Fitting a nanobody to a BACON domain

A surface of β-strands and short loops poses a mixed chemical problem. Charged and amide side chains lie beside hydrophobic ones, and any polar group that a binder shields from water needs a new partner. The target here is a BACON domain-containing protein from a Rikenellaceae bacterium, possibly just one domain of it. The structures and every effect on binding are computed, and none has been measured.

Target sequence: MLASCYVEGPITLEKHFIEVDYNAQEVILKADEEILNFTYVSTESDADSIKQEYSSQTARIIENDWFKLILNRNNPYCVYVSLKENLSDKDRKLTVKVMRTIRNDYALIVQKREPVPRK

Starting nanobody: QVQLVESGGGSVQAGGSLRLSCAASGNIRDYVAVGWFRQAPGKEREGVAALRMLDLKPYYADSVKGRFTVSLDNAKNTVYLQMNSLKPEDTALYYCAAVERIYLGGYLRPDRYDYWGQGTQVTVSA

Modelled complex:
């Protein structure tokens, strides 16, 4: 008897590291398999900053005061990432974990701080 | 690497209509934005209409608002530009473009798009 009859294949994101400038912008995390769920870790406190977290048969959305993450289940290969402008004095980091039932992958998104004028 | 192919161009009289199609070799929803651009002889390429793929919010140049409609047919993996009430000044080579990252507010800027089709000619006679 084979060791497992239903071995889930790996899930792989196209990019594992994305660095962007401080501007408000949208990027996409694309996987080679259907994403069933996702989680995140960021450099800012998660507690009172979450404005929206939904998970349903149509979408999963996590939004706080600087990012919005959307898995639209009618396009389940992508997590859309919307970033607000980074006017802080620090680079902002967001790790997104995409998941199937057992397998997962990670991407790190770094949004640079607003440049400080040289004078 | 995605390939974008425009079709539906042609010649029409002023007041006529055309529908342009943009077909993609990969999944068109793998992009954060898809846009239509045009270049008339002697002019710089300019934005006409675009879709923010997150929510399909459309953006239009002022010169085409109320006359042109951009849309997605997900089943056909195709973005359309419906052009109504065409004018001679709409005469141009029309391009489809797509991008995987875009600044908010940059949806009609040609310099924000990475992947381009070869274009389809639209000619509007008086």
């Amino acid at each position: 008897m084979l060791a497992s009859c239903y071995v889930e294949g790996p899930i792989t994101l196209e990019k594992h590291f994305i660095e962007v400038d401080y501007n408000a912008q949208e990027v996409i995390l694309k996987a080679d398999e259907e994403i069933l769920n996702f989680t995140y870790v960021s450099t800012e406190s998660d507690a009172d900053s979450i404005k929206q977290e939904y998970s349903s048969q149509t979408a999963r959305i996590i939004e706080n005061d600087w990012f919005k993450l959307i898995l639209n289940r009618n396009n389940p290969y992508c997590v859309y990432v919307s970033l607000k402008e980074n006017l802080s004095d620090k680079d902002r980091k967001l790790t997104v974990k995409v998941m199937r039932t057992i397998r997962n992958d990670y991407a790190l998104i770094v949004q640079k701080r607003e440049p400080v004028p040289r004078k | 690497q995605v390939q974008l192919v425009e079709s539906g161009g042609g010649s029409v009289q002023a007041g006529g209509s055309l529908r342009l199609s943009c077909a993609a070799s990969g999944n068109i929803r793998d992009y954060v934005a898809v846009g239509w651009f045009r270049q008339a002889p002697g002019k710089e390429r300019e934005g006409v209409a675009a879709l923010r793929m997150l929510d399909l919010k459309p953006y239009y140049a002022d010169s085409v608002k109320g006359r042109f409609t951009v849309s997605l047919d997900n089943a056909k993996n195709t973005v359309y530009l419906q052009m109504n009430s065409l004018k001679p000044e709409d005469t141009a080579l029309y391009y489809c473009a797509a991008v995987e990252r875009i600044y908010l507010g940059g949806y009609l800027r040609p310099d924000r798009y990475d992947y381009w089709g070869q274009g389809t000619q639209v000619t509007v006679s008086a």

Residues are numbered sequentially along each chain, without an antibody numbering scheme. Each candidate makes one change to the template, the best nanobody so far, and is compared with it. The starting nanobody, which meets the target through all three CDR loops, is the first template.

Problem. Arg52 in CDR2 lies against target Glu26 and forms a salt bridge with it. How does Arg52His fare?

Solution. The candidate ranks lower, and its position on the target is uncertain. Histidine is shorter and mostly uncharged, so it probably cannot maintain the salt bridge. Arg52 stays.

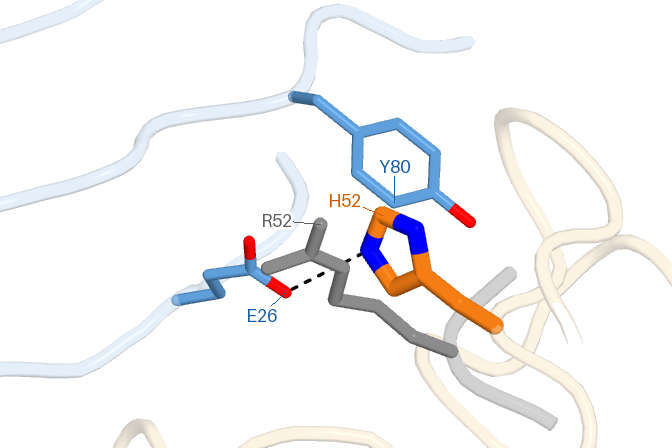
Arg52His near target Glu26 and Tyr80, with the old side chain gray, the new one orange and target residues blue. Throughout, dashed lines are the polar contacts of just the one model drawn; a bond that most other predictions lack is treated as absent in the text.

Problem. Ile102 in CDR3 makes a backbone-to-backbone hydrogen bond with target Glu26. What does Ile102Gly do?

Solution. The predicted effect is strongly negative, and no reliable complex emerges. Glycine can make the same bond, but its flexibility may loosen a stretch that needs to lie extended along the target strand.

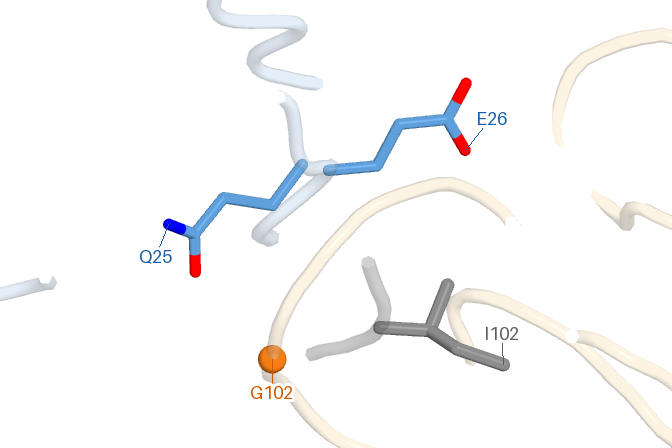
Ile102Gly laid onto the template's pose, with target Gln25 and Glu26.

Problem. Arg101 in CDR3 hydrogen-bonds to the backbone of target Glu19 and rests against target Val20 and Val27. What follows from Arg101Lys?

Solution. This candidate is expected to be a weaker binder and cannot be placed with confidence. Keeping the charge is not enough, perhaps because lysine lacks arginine's flat, hydrogen-bonding end.

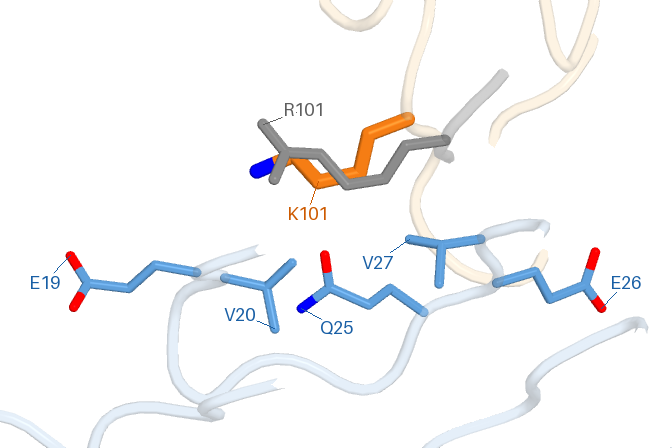
Arg101Lys with target Glu19, Val20, Gln25, Glu26 and Val27.

Problem. Met53 in CDR2 only grazes target Tyr80. How does Met53Gly compare?

Solution. The two rank about level. Gly53 makes a backbone hydrogen bond to target Tyr80, and the methionine side chain seems to contribute little. With no gain, the template keeps Met53.

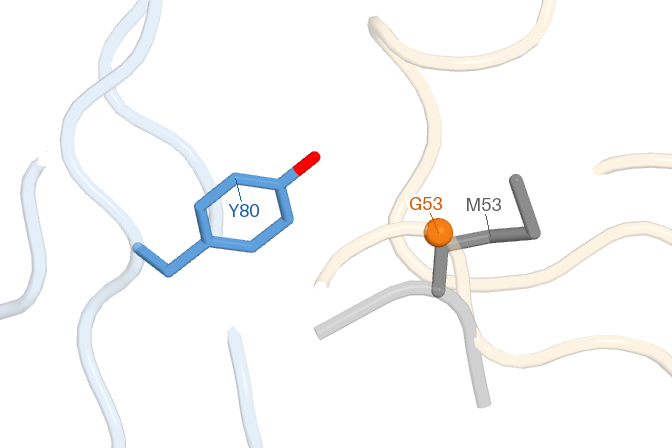
Met53Gly beside target Tyr80.

Problem. Arg101Gly removes the side chain that reaches target Glu19, Val20 and Val27. What is the effect?

Solution. It ranks far worse, with no dependable binding geometry. Glycine probably leaves the valines uncovered while also making CDR3 floppier.

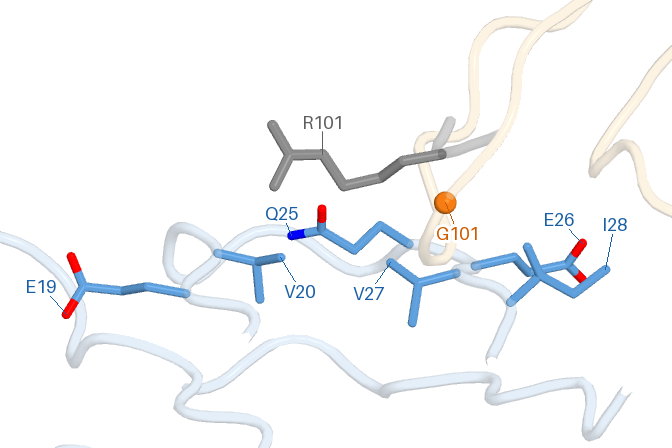
Arg101Gly superimposed on the template's pose, with target Glu19, Val20 and Gln25 through Ile28.

Problem. Ile102Pro puts a ring into the backbone that pairs with target Glu26. Where does it rank?

Solution. Much lower, and its placement is unresolved. Proline has no backbone NH to donate and restricts the chain's shape, either of which could disrupt strand pairing.

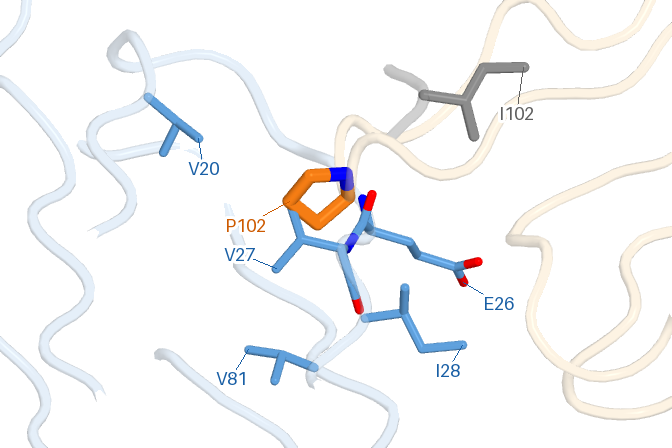
Ile102Pro overlaid on the template's pose, with target Val20, Glu26, Val27, Ile28 and Val81.

Problem. Leu104 in CDR3 shares a backbone hydrogen bond with target Ala24 and lies over target Ala24, Gln25 and Glu26. What does Leu104Ser do?

Solution. The predicted effect is negative, and the complex is poorly defined. Small, polar serine likely gives up the surface that leucine covers.

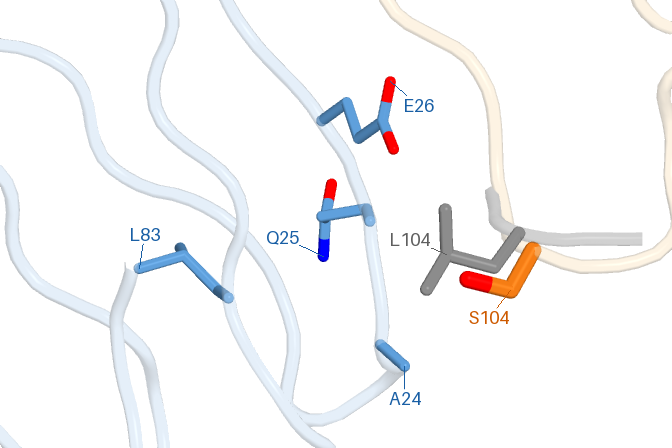
Leu104Ser with target Ala24, Gln25, Glu26 and Leu83.

Problem. Ile102Met puts an unbranched hydrophobic side chain on the residue paired with target Glu26. How does it fare?

Solution. It is inferior by the score and finds no convincing placement. The template's contact here is through the backbone, so the cause may be indirect: isoleucine branches at its β-carbon, which favors an extended chain.

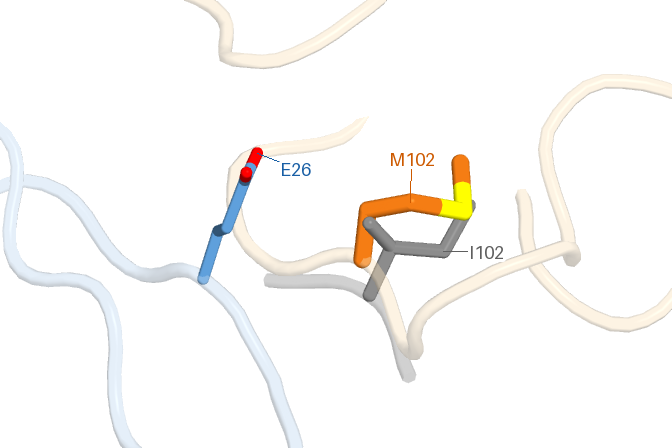
Ile102Met beside target Glu26.

Problem. Asp30 in CDR1 touches target Lys30 and forms a salt bridge with it. What happens with Asp30Gln?

Solution. The candidate ranks worse, and its pose is in doubt. A neutral amide cannot balance the lysine's charge, which may account for the drop.

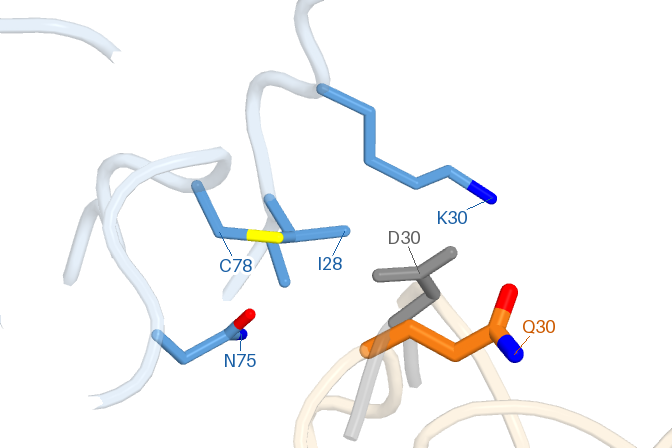
Asp30Gln with target Ile28, Lys30, Asn75 and Cys78.

Problem. Leu54 in CDR2 sits against target Ile70 and Tyr80. How does its isomer perform in Leu54Ile?

Solution. The predicted effect is neutral. Ile54 touches the same residues, so this hydrophobic patch appears indifferent to where the side chain branches. The template retains Leu54.

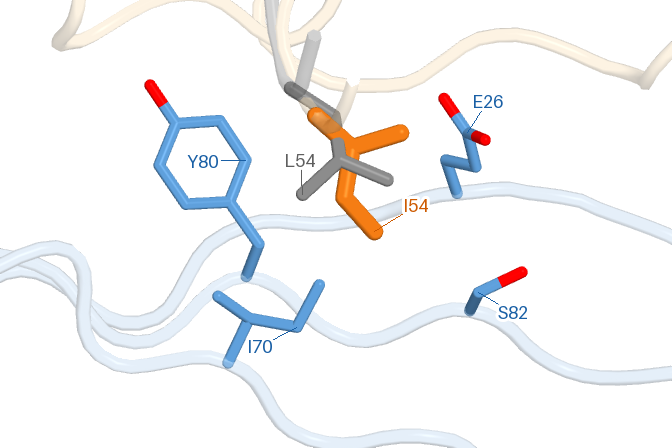
Leu54Ile with target Glu26, Ile70, Tyr80 and Ser82.

Problem. Ile102Leu makes the reverse swap, at the backbone contact with target Glu26. What is the result?

Solution. A weaker binder is expected, with no trustworthy pose. Size and hydrophobicity are essentially unchanged, so shape is the likely cause. Glycine, proline, methionine and leucine all lack isoleucine's β-branch.

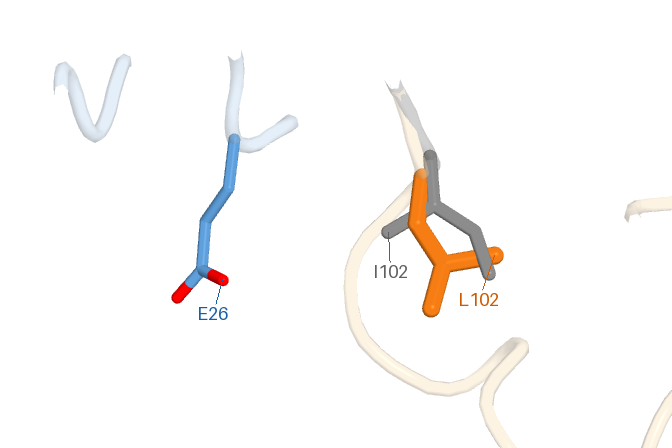
Ile102Leu next to target Glu26.

Problem. Leu104Phe replaces the leucine lying over target Ala24, Gln25 and Glu26 with an aromatic residue. How does it rank?

Solution. It ranks lower and does not settle clearly on the target. Since serine also loses, the position seems to depend on leucine's size and shape as well as its hydrophobicity.

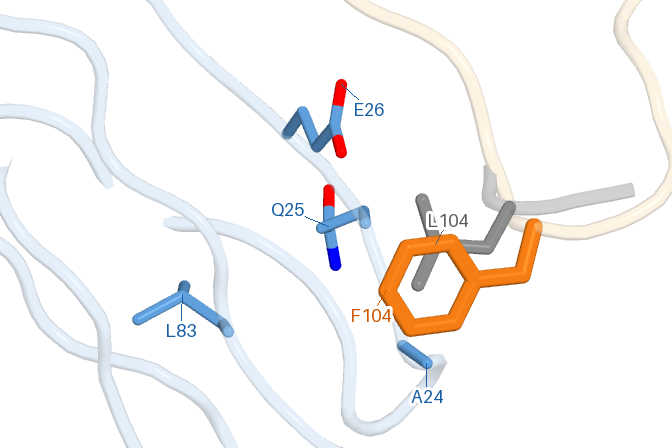
Leu104Phe near target Ala24, Gln25, Glu26 and Leu83.

Problem. What does Leu104Pro do, at the residue whose backbone bonds to target Ala24?

Solution. The predicted effect is negative, leaving the arrangement of the two chains unclear. Proline loses leucine's reach and may also disturb the backbone bond.

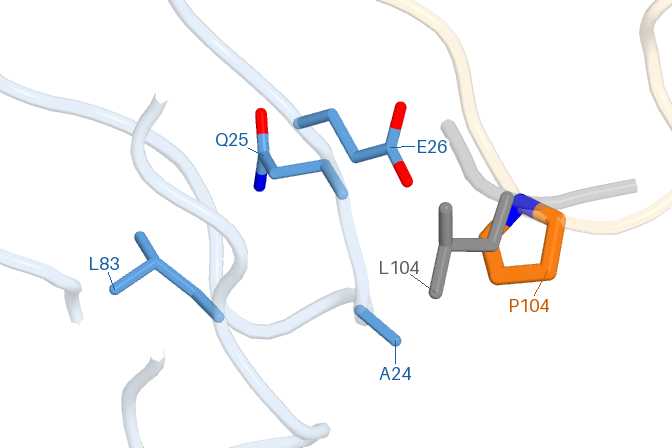
Leu104Pro against target Ala24, Gln25, Glu26 and Leu83.

Problem. Glu100 in CDR3 sits close to the like charge of target Glu14. What comes of Glu100Tyr?

Solution. The candidate is inferior by the score, with no secure pose. The template's contacts do not explain this, since the change removes an apparent repulsion. Tyrosine may be too bulky, or the glutamate may have another role.

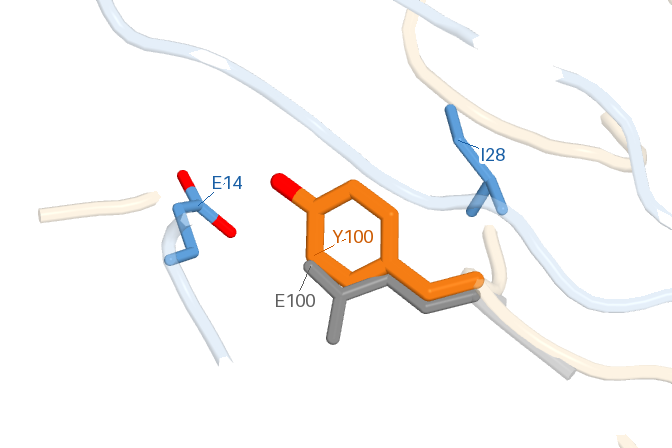
Glu100Tyr with target Glu14 and Ile28.

Problem. Tyr103 in CDR3 hydrogen-bonds to target Asp21 and leans on target Asp21, Asn23 and Gln25. How does Tyr103Asn compare?

Solution. It ranks worse and is not reliably positioned. Asparagine can form hydrogen bonds, but probably lacks the ring's reach and broad surface.

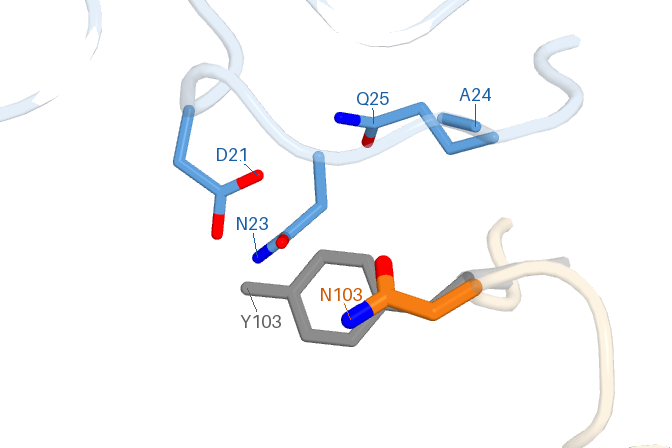
Tyr103Asn with target Asp21, Asn23, Ala24 and Gln25.

Problem. Arg101Gln puts a neutral amide in place of the arginine that meets target Glu19, Val20 and Val27. What is the outcome?

Solution. The candidate ranks higher and becomes the template. Gln101 gives up the contacts with target Glu19 and Val20, keeps target Val27 and hydrogen-bonds to target Gln25. Taken with lysine and glycine, this suggests that a well-placed hydrogen-bonding side chain matters more here than positive charge.

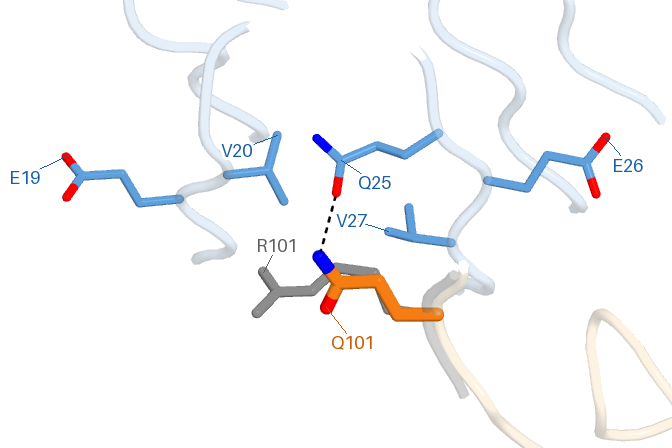
Arg101Gln among target Glu19, Val20, Gln25, Glu26 and Val27.

Problem. In the Gln101 template, Arg29 in CDR1 touches target Asn75, and its backbone hydrogen-bonds to target Asn75 and Tyr80. What does Arg29Gly do?

Solution. It is expected to be a stronger binder, so Gly29 joins Gln101 in the template. The backbone bonds persist without the side chain. Glycine may let the loop settle more comfortably, though the contacts alone do not explain the gain.

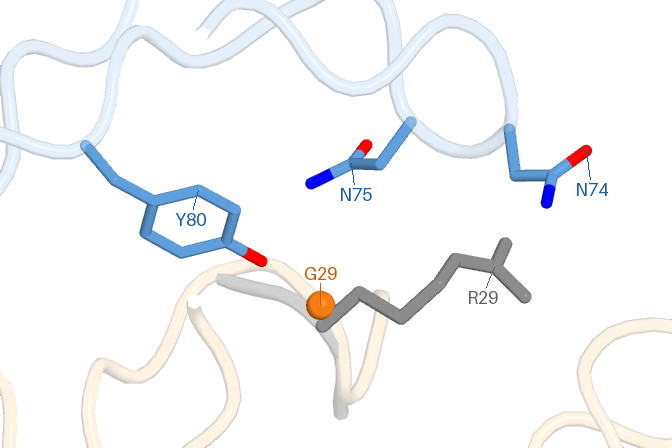
Arg29Gly with target Asn74, Asn75 and Tyr80.

Problem. Leu54 still rests on target Ile70 and Tyr80. How does Leu54Met fare in the template carrying Gly29 and Gln101?

Solution. It is superior by the score, and the change is kept. Met54 holds those contacts and extends to target Glu26 and Ser82. Its longer, flexible side chain probably covers surface that leucine and isoleucine miss.

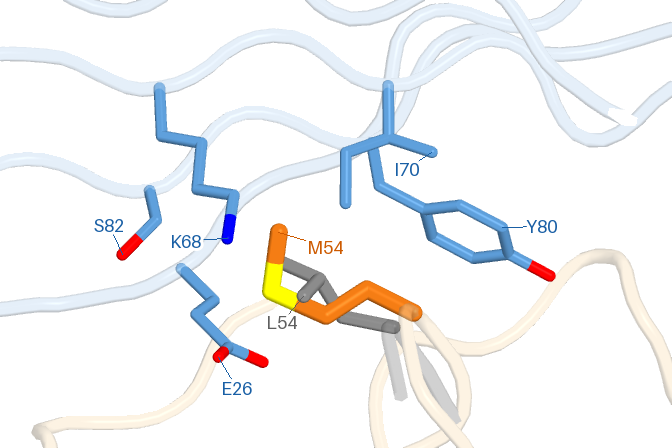
Leu54Met with target Glu26, Lys68, Ile70, Tyr80 and Ser82.

The best design overall combines Arg29Gly, Leu54Met and Arg101Gln. It ranks far higher than the starting nanobody, and its interface is predicted with confidence.

Final nanobody: QVQLVESGGGSVQAGGSLRLSCAASGNIGDYVAVGWFRQAPGKEREGVAALRMMDLKPYYADSVKGRFTVSLDNAKNTVYLQMNSLKPEDTALYYCAAVEQIYLGGYLRPDRYDYWGQGTQVTVSA

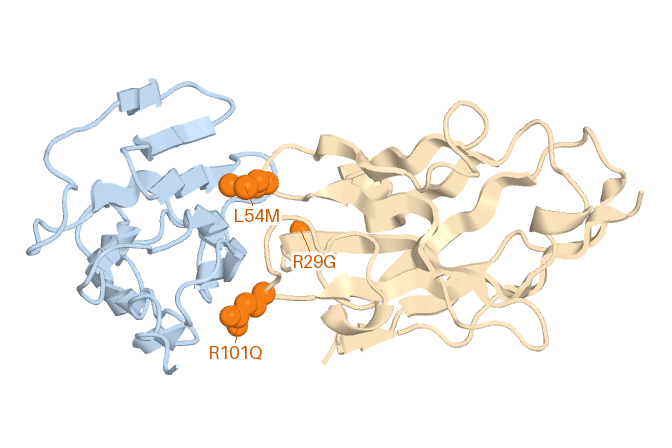
The whole final complex, with the target pale blue, the binder pale orange and the side chains that differ from the start as orange spheres.

Against this target, the predictions favor a CDR3 that pairs its backbone with target Ala24 and Glu26, using β-branched Ile102 and medium-sized, aliphatic Leu104. Around that pairing they favor the amide of Gln101 toward target Gln25, and the ring and hydroxyl of Tyr103 at target Asp21. In CDR2, they favor the long, positive Arg52 opposite target Glu26 and a flexible hydrophobic Met54 over target Ile70 and Tyr80, while position 53 tolerates methionine or glycine. In CDR1, glycine suffices at position 29, where the backbone bonds to target Asn75 and Tyr80.

The acidic Asp30 and Glu100 are also preferred to the replacements tried. In the final model both lie near target Lys30, and Glu100 now makes the salt bridge, although it remains close to target Glu14. The predictions argue most strongly against glycine at binder positions 101 and 102 and proline at 102. They also disfavor shrinking Tyr103 or reshaping Leu104, and even conservative swaps such as Ile102Leu and Arg101Lys carry a predicted cost.